# Mutating an antibody Fv against an archaeal HTH luxR-type domain-containing protein

Target sequence: MALTDRERQILRLHADGLSDYKIARKLKMETPNVTRSRNNALKKLRCAKADLEFANSLTIHGSRKQ

Starting Fv: VH: EVQLVESGGGLVQPGGSLKLSCAASGFTFSSHFMHWVRQASGKGLEWVGRIKTKRNNYATAYAASMRGRLTISRDDSKNTAFLQMNSLKSDDTAMYYCVIQIIIDGNQWGQGTLVTVSS VL: DIVMTQSPLSLSVTPGEPASISCRSSQSSLEEDASEYLEWYLQKPGQSPQPLIYLLSNRASGVPDRFSGSGSGTDFTLKIIRVEAEDAGTYYCMQTFEDPRTFGQGTRLEIK

Folding the sequences together gives this model.
Amino acid sequence: MALTDRERQILRLHADGLSDYKIARKLKMETPNVTRSRNNALKKLRCAKADLEFANSLTIHGSRKQ
Amino acid sequence: EVQLVESGGGLVQPGGSLKLSCAASGFTFSSHFMHWVRQASGKGLEWVGRIKTKRNNYATAYAASMRGRLTISRDDSKNTAFLQMNSLKSDDTAMYYCVIQIIIDGNQWGQGTLVTVSS
Amino acid sequence: DIVMTQSPLSLSVTPGEPASISCRSSQSSLEEDASEYLEWYLQKPGQSPQPLIYLLSNRASGVPDRFSGSGSGTDFTLKIIRVEAEDAGTYYCMQTFEDPRTFGQGTRLEIK
Repeated sequence: MALTDRERQILRLHADGLSDYKIARKLKMETPNVTRSRNNALKKLRCAKADLEFANSLTIHGSRKQ
Repeated sequence: EVQLVESGGGLVQPGGSLKLSCAASGFTFSSHFMHWVRQASGKGLEWVGRIKTKRNNYATAYAASMRGRLTISRDDSKNTAFLQMNSLKSDDTAMYYCVIQIIIDGNQWGQGTLVTVSS
Repeated sequence: DIVMTQSPLSLSVTPGEPASISCRSSQSSLEEDASEYLEWYLQKPGQSPQPLIYLLSNRASGVPDRFSGSGSGTDFTLKIIRVEAEDAGTYYCMQTFEDPRTFGQGTRLEIK
């Protein structure tokens, strides 16, 4: 699953050092929803990294000559 | 892959100075805060200080135990952070680590460089 | 400064049994989300600390799912469902809510 625009917004503010509480105030959200969205975004990123590592581990066997 | 390699440790007399380096690769160094953490032999971990990024005016913070004796700096063009230590005391003897926070993996640590302060 | 206190300081566990390590902060959360800024590390002999858990409950890459972190307020817990020989070492908690960042004193885990 790709990151939503809200998830990207939350991660940028998190990277700038804002707490979930301060992010919630800035975005007019409830703090638990910011926390949940941040953790969901982190899970999406971890899964995407694992998929890329899987793809990179694959070896194409045989020739692909024309 | 993220790599942090500390260097510049060694034996120094009390009152002496050392400058430690942390060479970074595998990520966008200039966008990450850099922290220094130390560990005396057989002891726990102690945060020493950190430096923020250019957009944060390279703001620094230091542990009270080291205040006035440290300067943390960075050269983003060389992907390198530095820890200048002055007026070293025997209880500054420790392994010194650089540490960064990666958004999806938590804090990543280098292998450390040993500083020994002995008369 | 926020003081982090770990218990127990030493733990000996039979392989395959669970383990639980507690970490307590000297200050209750000033903001409810401050409890999210807790991390766990494992340091094996002769190695630098390795991240296990960040932002309270998120496992770092490569960390097996038998490790989990939880907590609220001032009380935090690292759990290992089934301890394996490779889990031996010293475990540290660290708060990342404010500078100076502070660590617990460590918990040595031995495998019987």

Numbering runs sequentially along each chain. The site on the target was mostly helical, including acidic Asp16 and Asp20, a loop at Gly17 to Ser19, and hydrophobic Leu42 and Leu45 among basic Arg38, Lys43, Arg46 and Lys49.

All structures and binding outcomes here were computed, and none was measured. Each variant was made from the running best, initially the starting Fv, and replaced it only by scoring above it.

## Heavy-chain I104G

Ile104 in CDR-H3 rested against target Leu45 and Lys49. With glycine there, the variant scored level with the start. Gly104 only grazed target Leu42 and Leu45, but new light-chain contacts with target Leu42 and Lys49 may have compensated.

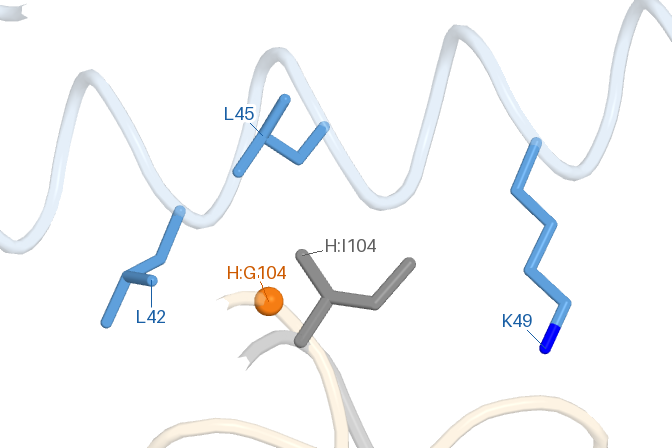
Heavy-chain I104G, with the old side chain gray, the new residue orange, and target Leu42, Leu45 and Lys49 blue. Only one of the repeated predictions is pictured each time, with dashes for its possible hydrogen bonds; some don't hold up in repeat predictions, and the text doesn't count them.

## Light-chain N58V

Asn58 in CDR-L2 hydrogen-bonded to target Asn39. The valine variant was predicted to bind about as well as the running best. Valine could not keep that bond, but the backbone of light-chain Arg59 gained one to target Arg46, possibly an even trade.

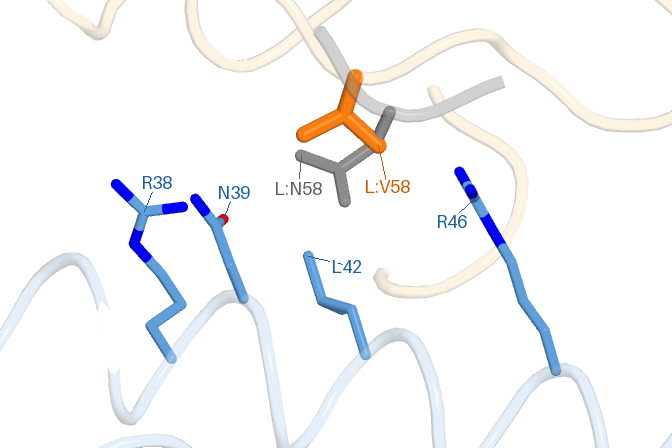
Light-chain N58V with target Asn39, Leu42 and Arg46.

## Light-chain Y37D

Tyr37 in CDR-L1 touched target Ser19 and hydrogen-bonded to the Asp20 backbone. Aspartate left predicted binding essentially unchanged. It hardly reached Ser19, a loss perhaps offset by a new salt bridge from light-chain Glu31 to target Lys22.

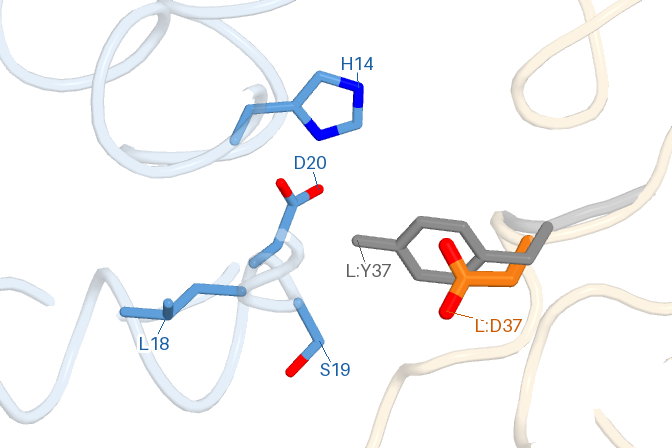
Light-chain Y37D with target Ser19 and Asp20.

## Heavy-chain R55S and I103T, light-chain E31L

Heavy-chain Arg55 formed a salt bridge with target Asp16, heavy-chain Ile103 lay against target Leu11 and His14, and light-chain Glu31 brushed target Tyr21. The variant scored far below the running best. It could not be placed reliably on the target. Losing charge pairing and hydrophobic bulk together may explain this, but no single mutation could be blamed.

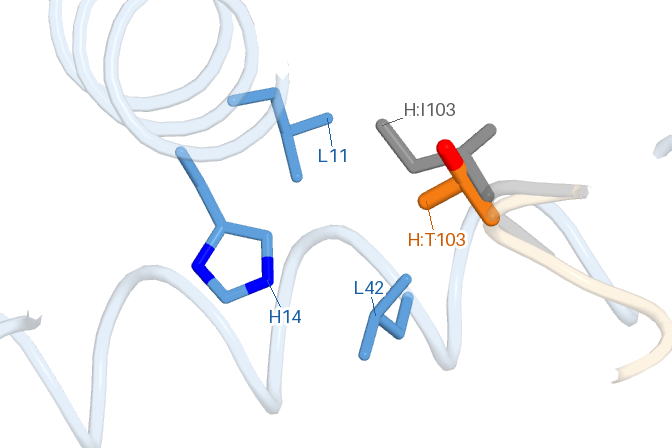
Heavy-chain I103T with target Leu11, His14 and Leu42.

## Light-chain N58M

Methionine replaced Asn58, the hydrogen-bond partner of target Asn39. The result was neither a better nor a poorer predicted binder. Met58 reached target Leu42, so a hydrophobic contact seemed to balance the lost polar one.

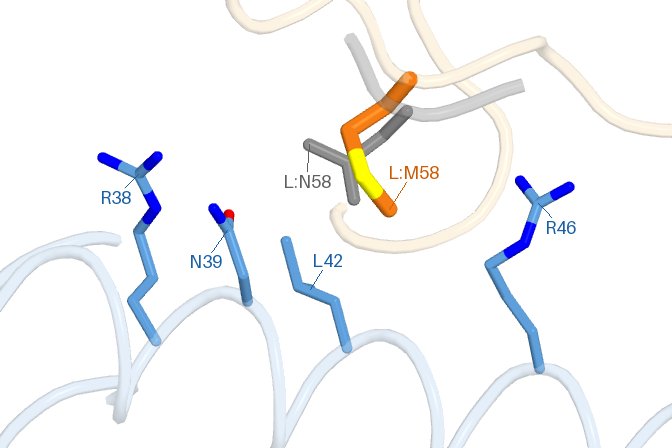
Light-chain N58M with target Asn39, Leu42 and Arg46.

## Heavy-chain D105E

Asp105 in CDR-H3 formed a salt bridge with target Lys49. The glutamate variant scored on a par with the running best. The bridge survived, suggesting that either length of acidic side chain fitted.

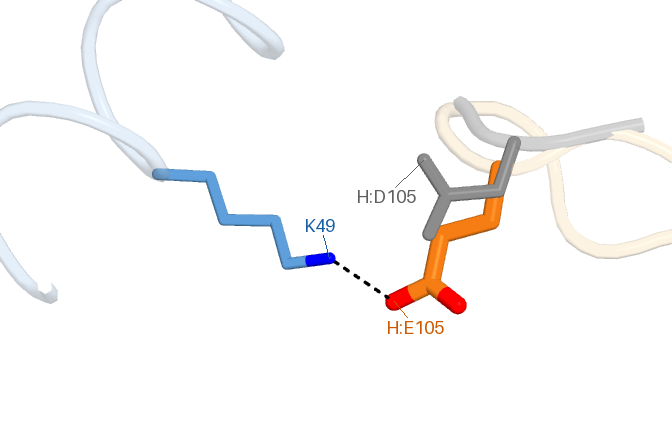
Heavy-chain D105E with target Lys49.

## Light-chain N58F

Asn58, still bonded to target Asn39, became phenylalanine. This variant was a better predicted binder and became the running best. The ring lay across target Asn39, Leu42, Lys43 and Arg46. Lysine and arginine have long hydrocarbon stems, so a broad ring probably covered this patch more fully than valine or methionine. Light-chain Arg59 again bonded to Arg46, but had done so in both of those variants without a net gain.

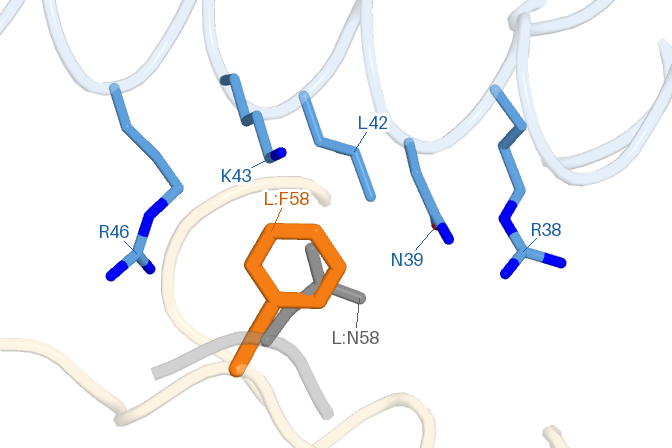
Light-chain N58F with target Asn39, Leu42, Lys43 and Arg46.

## Heavy-chain D105Q

Glutamine replaced Asp105, the charge partner of target Lys49. The variant was predicted to bind worse than the running best. Gln105 still touched Lys49 but formed no salt bridge. Since similarly sized glutamate had been tolerated, the negative charge was probably what mattered.

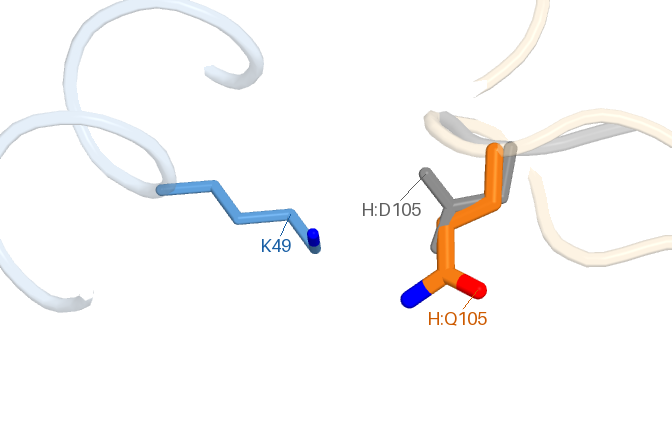
Heavy-chain D105Q with target Lys49.

## Light-chain Y54I

Tyr54, a framework residue, hydrogen-bonded to target Arg46. Isoleucine gave a poorer predicted binder. It made no lasting target contact, presumably lacking tyrosine's reach and hydroxyl.

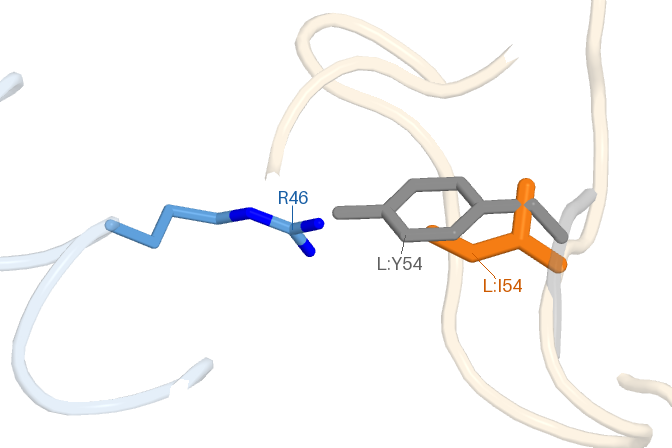
Light-chain Y54I with target Arg46.

## Heavy-chain F33Y

Phe33 in CDR-H1 leaned on target Asp16. With tyrosine, the variant scored below the running best. Tyr33 exchanged that packing for a hydrogen bond to the Asp16 backbone, which may not have repaid the cost of fitting a hydroxyl in and stripping its water.

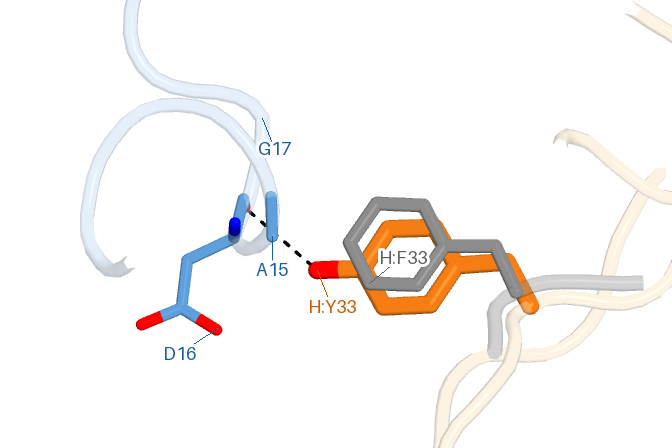
Heavy-chain F33Y with target Ala15, Asp16 and Gly17.

## Heavy-chain R55V

Arg55 in CDR-H2 paired with target Asp16. The valine variant was predicted to bind worse. Short, uncharged Val55 did not stay in touch with the target, making the missing salt bridge the likely cause, although light-chain CDR-L1 contacts also shifted.

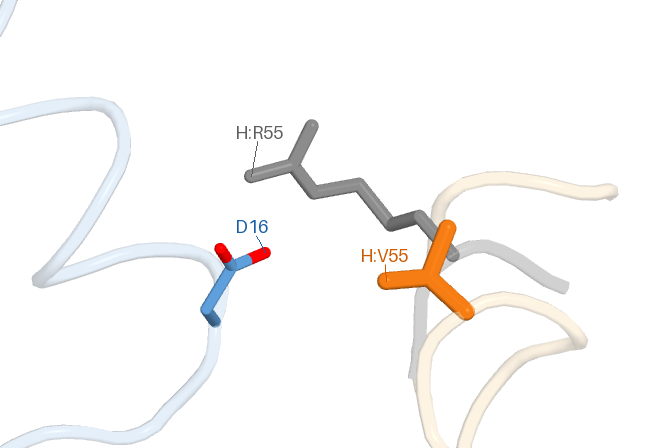
Heavy-chain R55V with target Asp16.

## Heavy-chain I104D, light-chain Y37T and L55Q

Heavy-chain Ile104 contacted target Leu45 and Lys49, light-chain Tyr37 met target Ser19 and Asp20, and light-chain Leu55 sat against target His14 and Arg38. Changing all three produced a far poorer predicted binder. No trustworthy bound arrangement emerged. Making several packing residues more polar may have removed too much hydrophobic surface, though their separate effects were unknown.

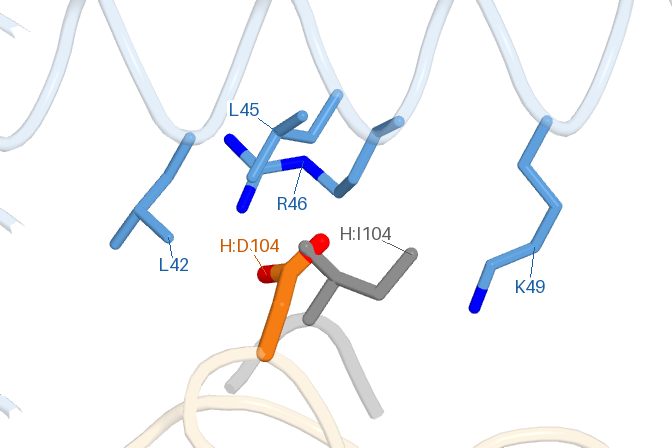
Heavy-chain I104D with target Leu42, Leu45, Arg46 and Lys49.

## Light-chain Y54T

Threonine replaced Tyr54, which hydrogen-bonded to target Arg46. This variant scored below the running best. Thr54 held no stable target contact, and light-chain Phe58 lost touch with target Asn39. A hydroxyl on so short a side chain apparently could not stand in for tyrosine's.

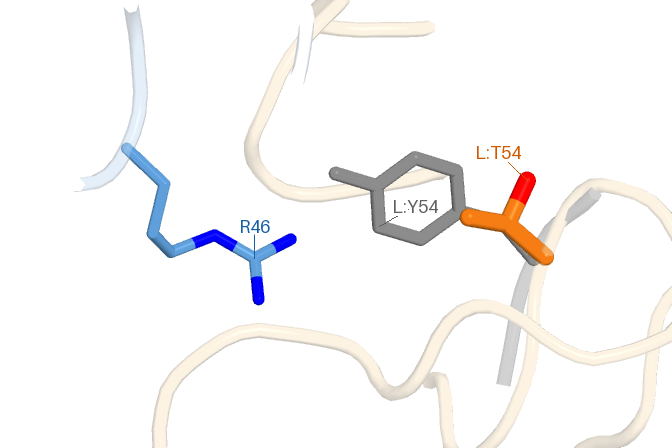
Light-chain Y54T with target Arg46.

## Heavy-chain F33L

Phe33, lying against target Asp16, became leucine. Predicted to bind better, this variant became the running best, with N58F retained. Leu33 kept the Asp16 contact, heavy-chain Lys52 gained a hydrogen bond to the Asp16 backbone, and heavy-chain Arg55 settled against target Arg12 and Asp16. Unlike tyrosine, the smaller leucine plausibly let its neighbours approach the target.

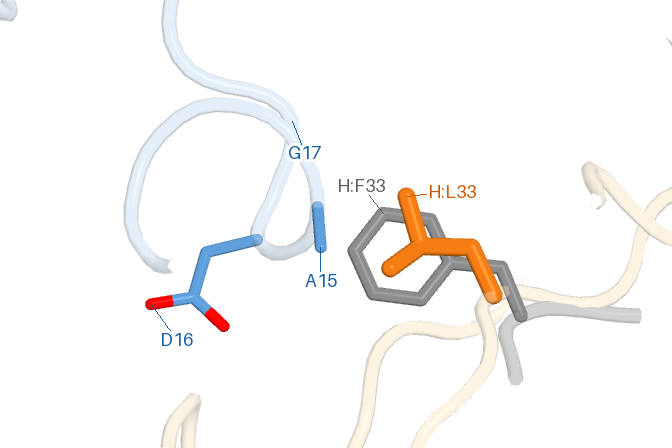
Heavy-chain F33L with target Ala15, Asp16 and Gly17.

## Heavy-chain I102R, light-chain E36R and F97H

Light-chain Glu36 touched target Thr35, while heavy-chain Ile102 and light-chain Phe97 had no persistent target contacts. The variant scored above the running best, and all three mutations were carried forward.

Arg102 still made no firm contact, His97 skimmed target Ser19, and Arg36 sat near the like-charged target Arg38. These contacts did not explain the gain. Elsewhere, heavy-chain Ile104 reached target Arg46 and light-chain Asp33 engaged target Asp20, so the effect may have been indirect. No mutation could be credited alone.

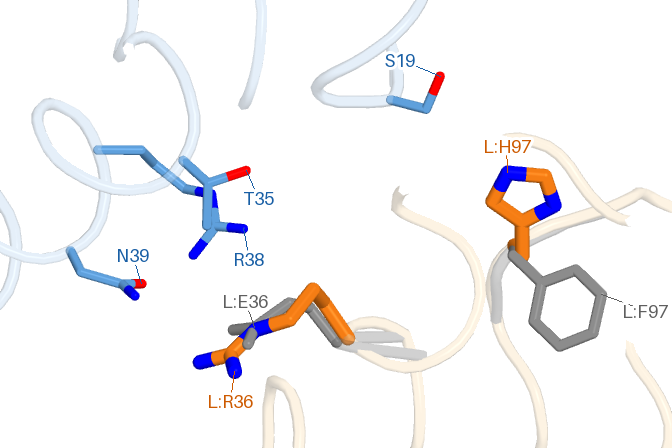
Light-chain E36R and F97H with target Ser19, Thr35 and Arg38.

## Light-chain E32P

Glu32 in CDR-L1 touched and hydrogen-bonded to target Thr31. The proline variant roughly matched the running best in predicted binding and was not kept. Pro32 nestled against target Tyr21 and Thr31, perhaps making up for the lost bond.

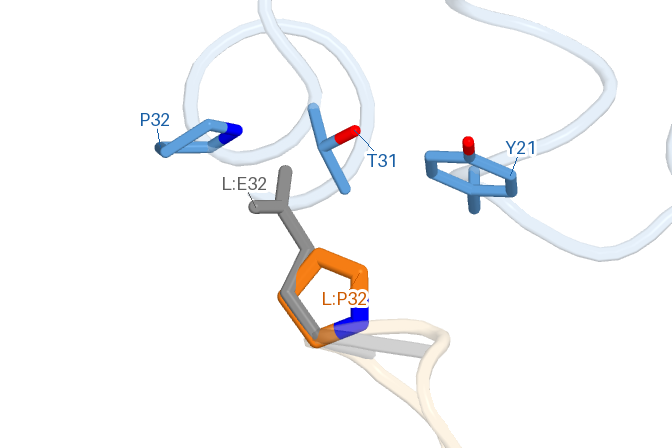
Light-chain E32P with target Tyr21 and Thr31.

## Heavy-chain K52N

Lys52 in CDR-H2 hydrogen-bonded to the backbone of target Asp16. Asparagine made the Fv a poorer predicted binder. Asn52 kept the bond, but heavy-chain Leu33 lost its packing against Asp16. That loss, or the removal of positive charge near an acidic residue, may have been responsible.

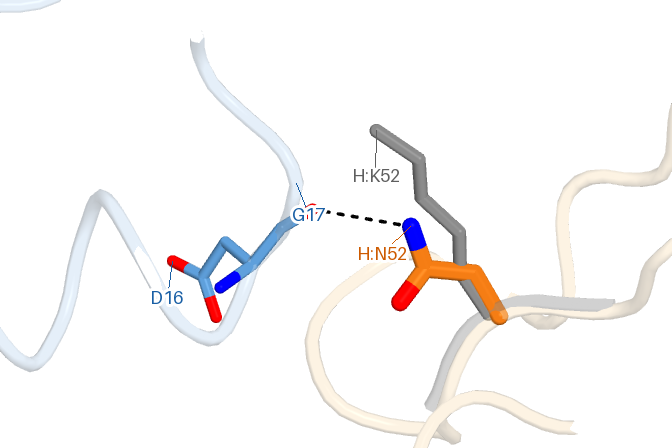
Heavy-chain K52N with target Asp16 and Gly17.

## The final design

The overall best carried heavy-chain F33L and I102R with light-chain E36R, N58F and F97H. It was predicted to bind far better than the start, with moderate confidence in the modelled interface.

Final Fv: VH: EVQLVESGGGLVQPGGSLKLSCAASGFTFSSHLMHWVRQASGKGLEWVGRIKTKRNNYATAYAASMRGRLTISRDDSKNTAFLQMNSLKSDDTAMYYCVIQRIIDGNQWGQGTLVTVSS VL: DIVMTQSPLSLSVTPGEPASISCRSSQSSLEEDASRYLEWYLQKPGQSPQPLIYLLSFRASGVPDRFSGSGSGTDFTLKIIRVEAEDAGTYYCMQTHEDPRTFGQGTRLEIK

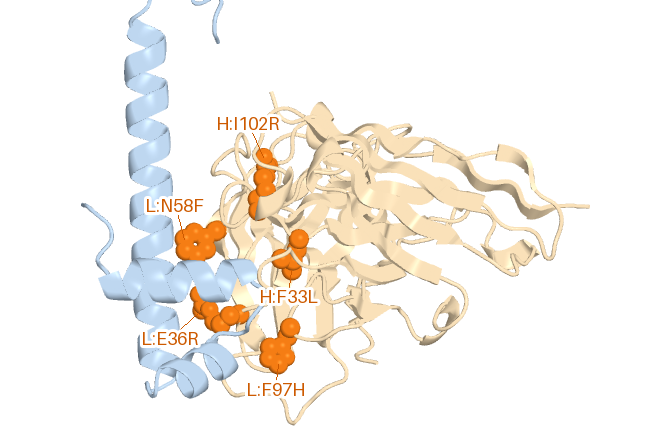
The final complex, with the target pale blue, the Fv pale orange and the mutated side chains as orange spheres.

## What this target wants

Around target Asp16, the predictions favored long, positive side chains at heavy-chain 52 and 55, and leucine over either aromatic residue tried at heavy-chain 33. Along the target helix from Asn39 to Lys49, they favored an aromatic ring at light-chain 58, a tyrosine reaching Arg46 from light-chain 54, and an acid facing Lys49 at heavy-chain 105.

Heavy-chain 104 and light-chain 32 and 37 each tolerated a lone substitution. The predictions argued against neutralizing the salt bridges to target Asp16 and Lys49, shortening light-chain Tyr54, or replacing several contact residues at once, as in the combinations that made heavy-chain Ile103 or light-chain Leu55 polar.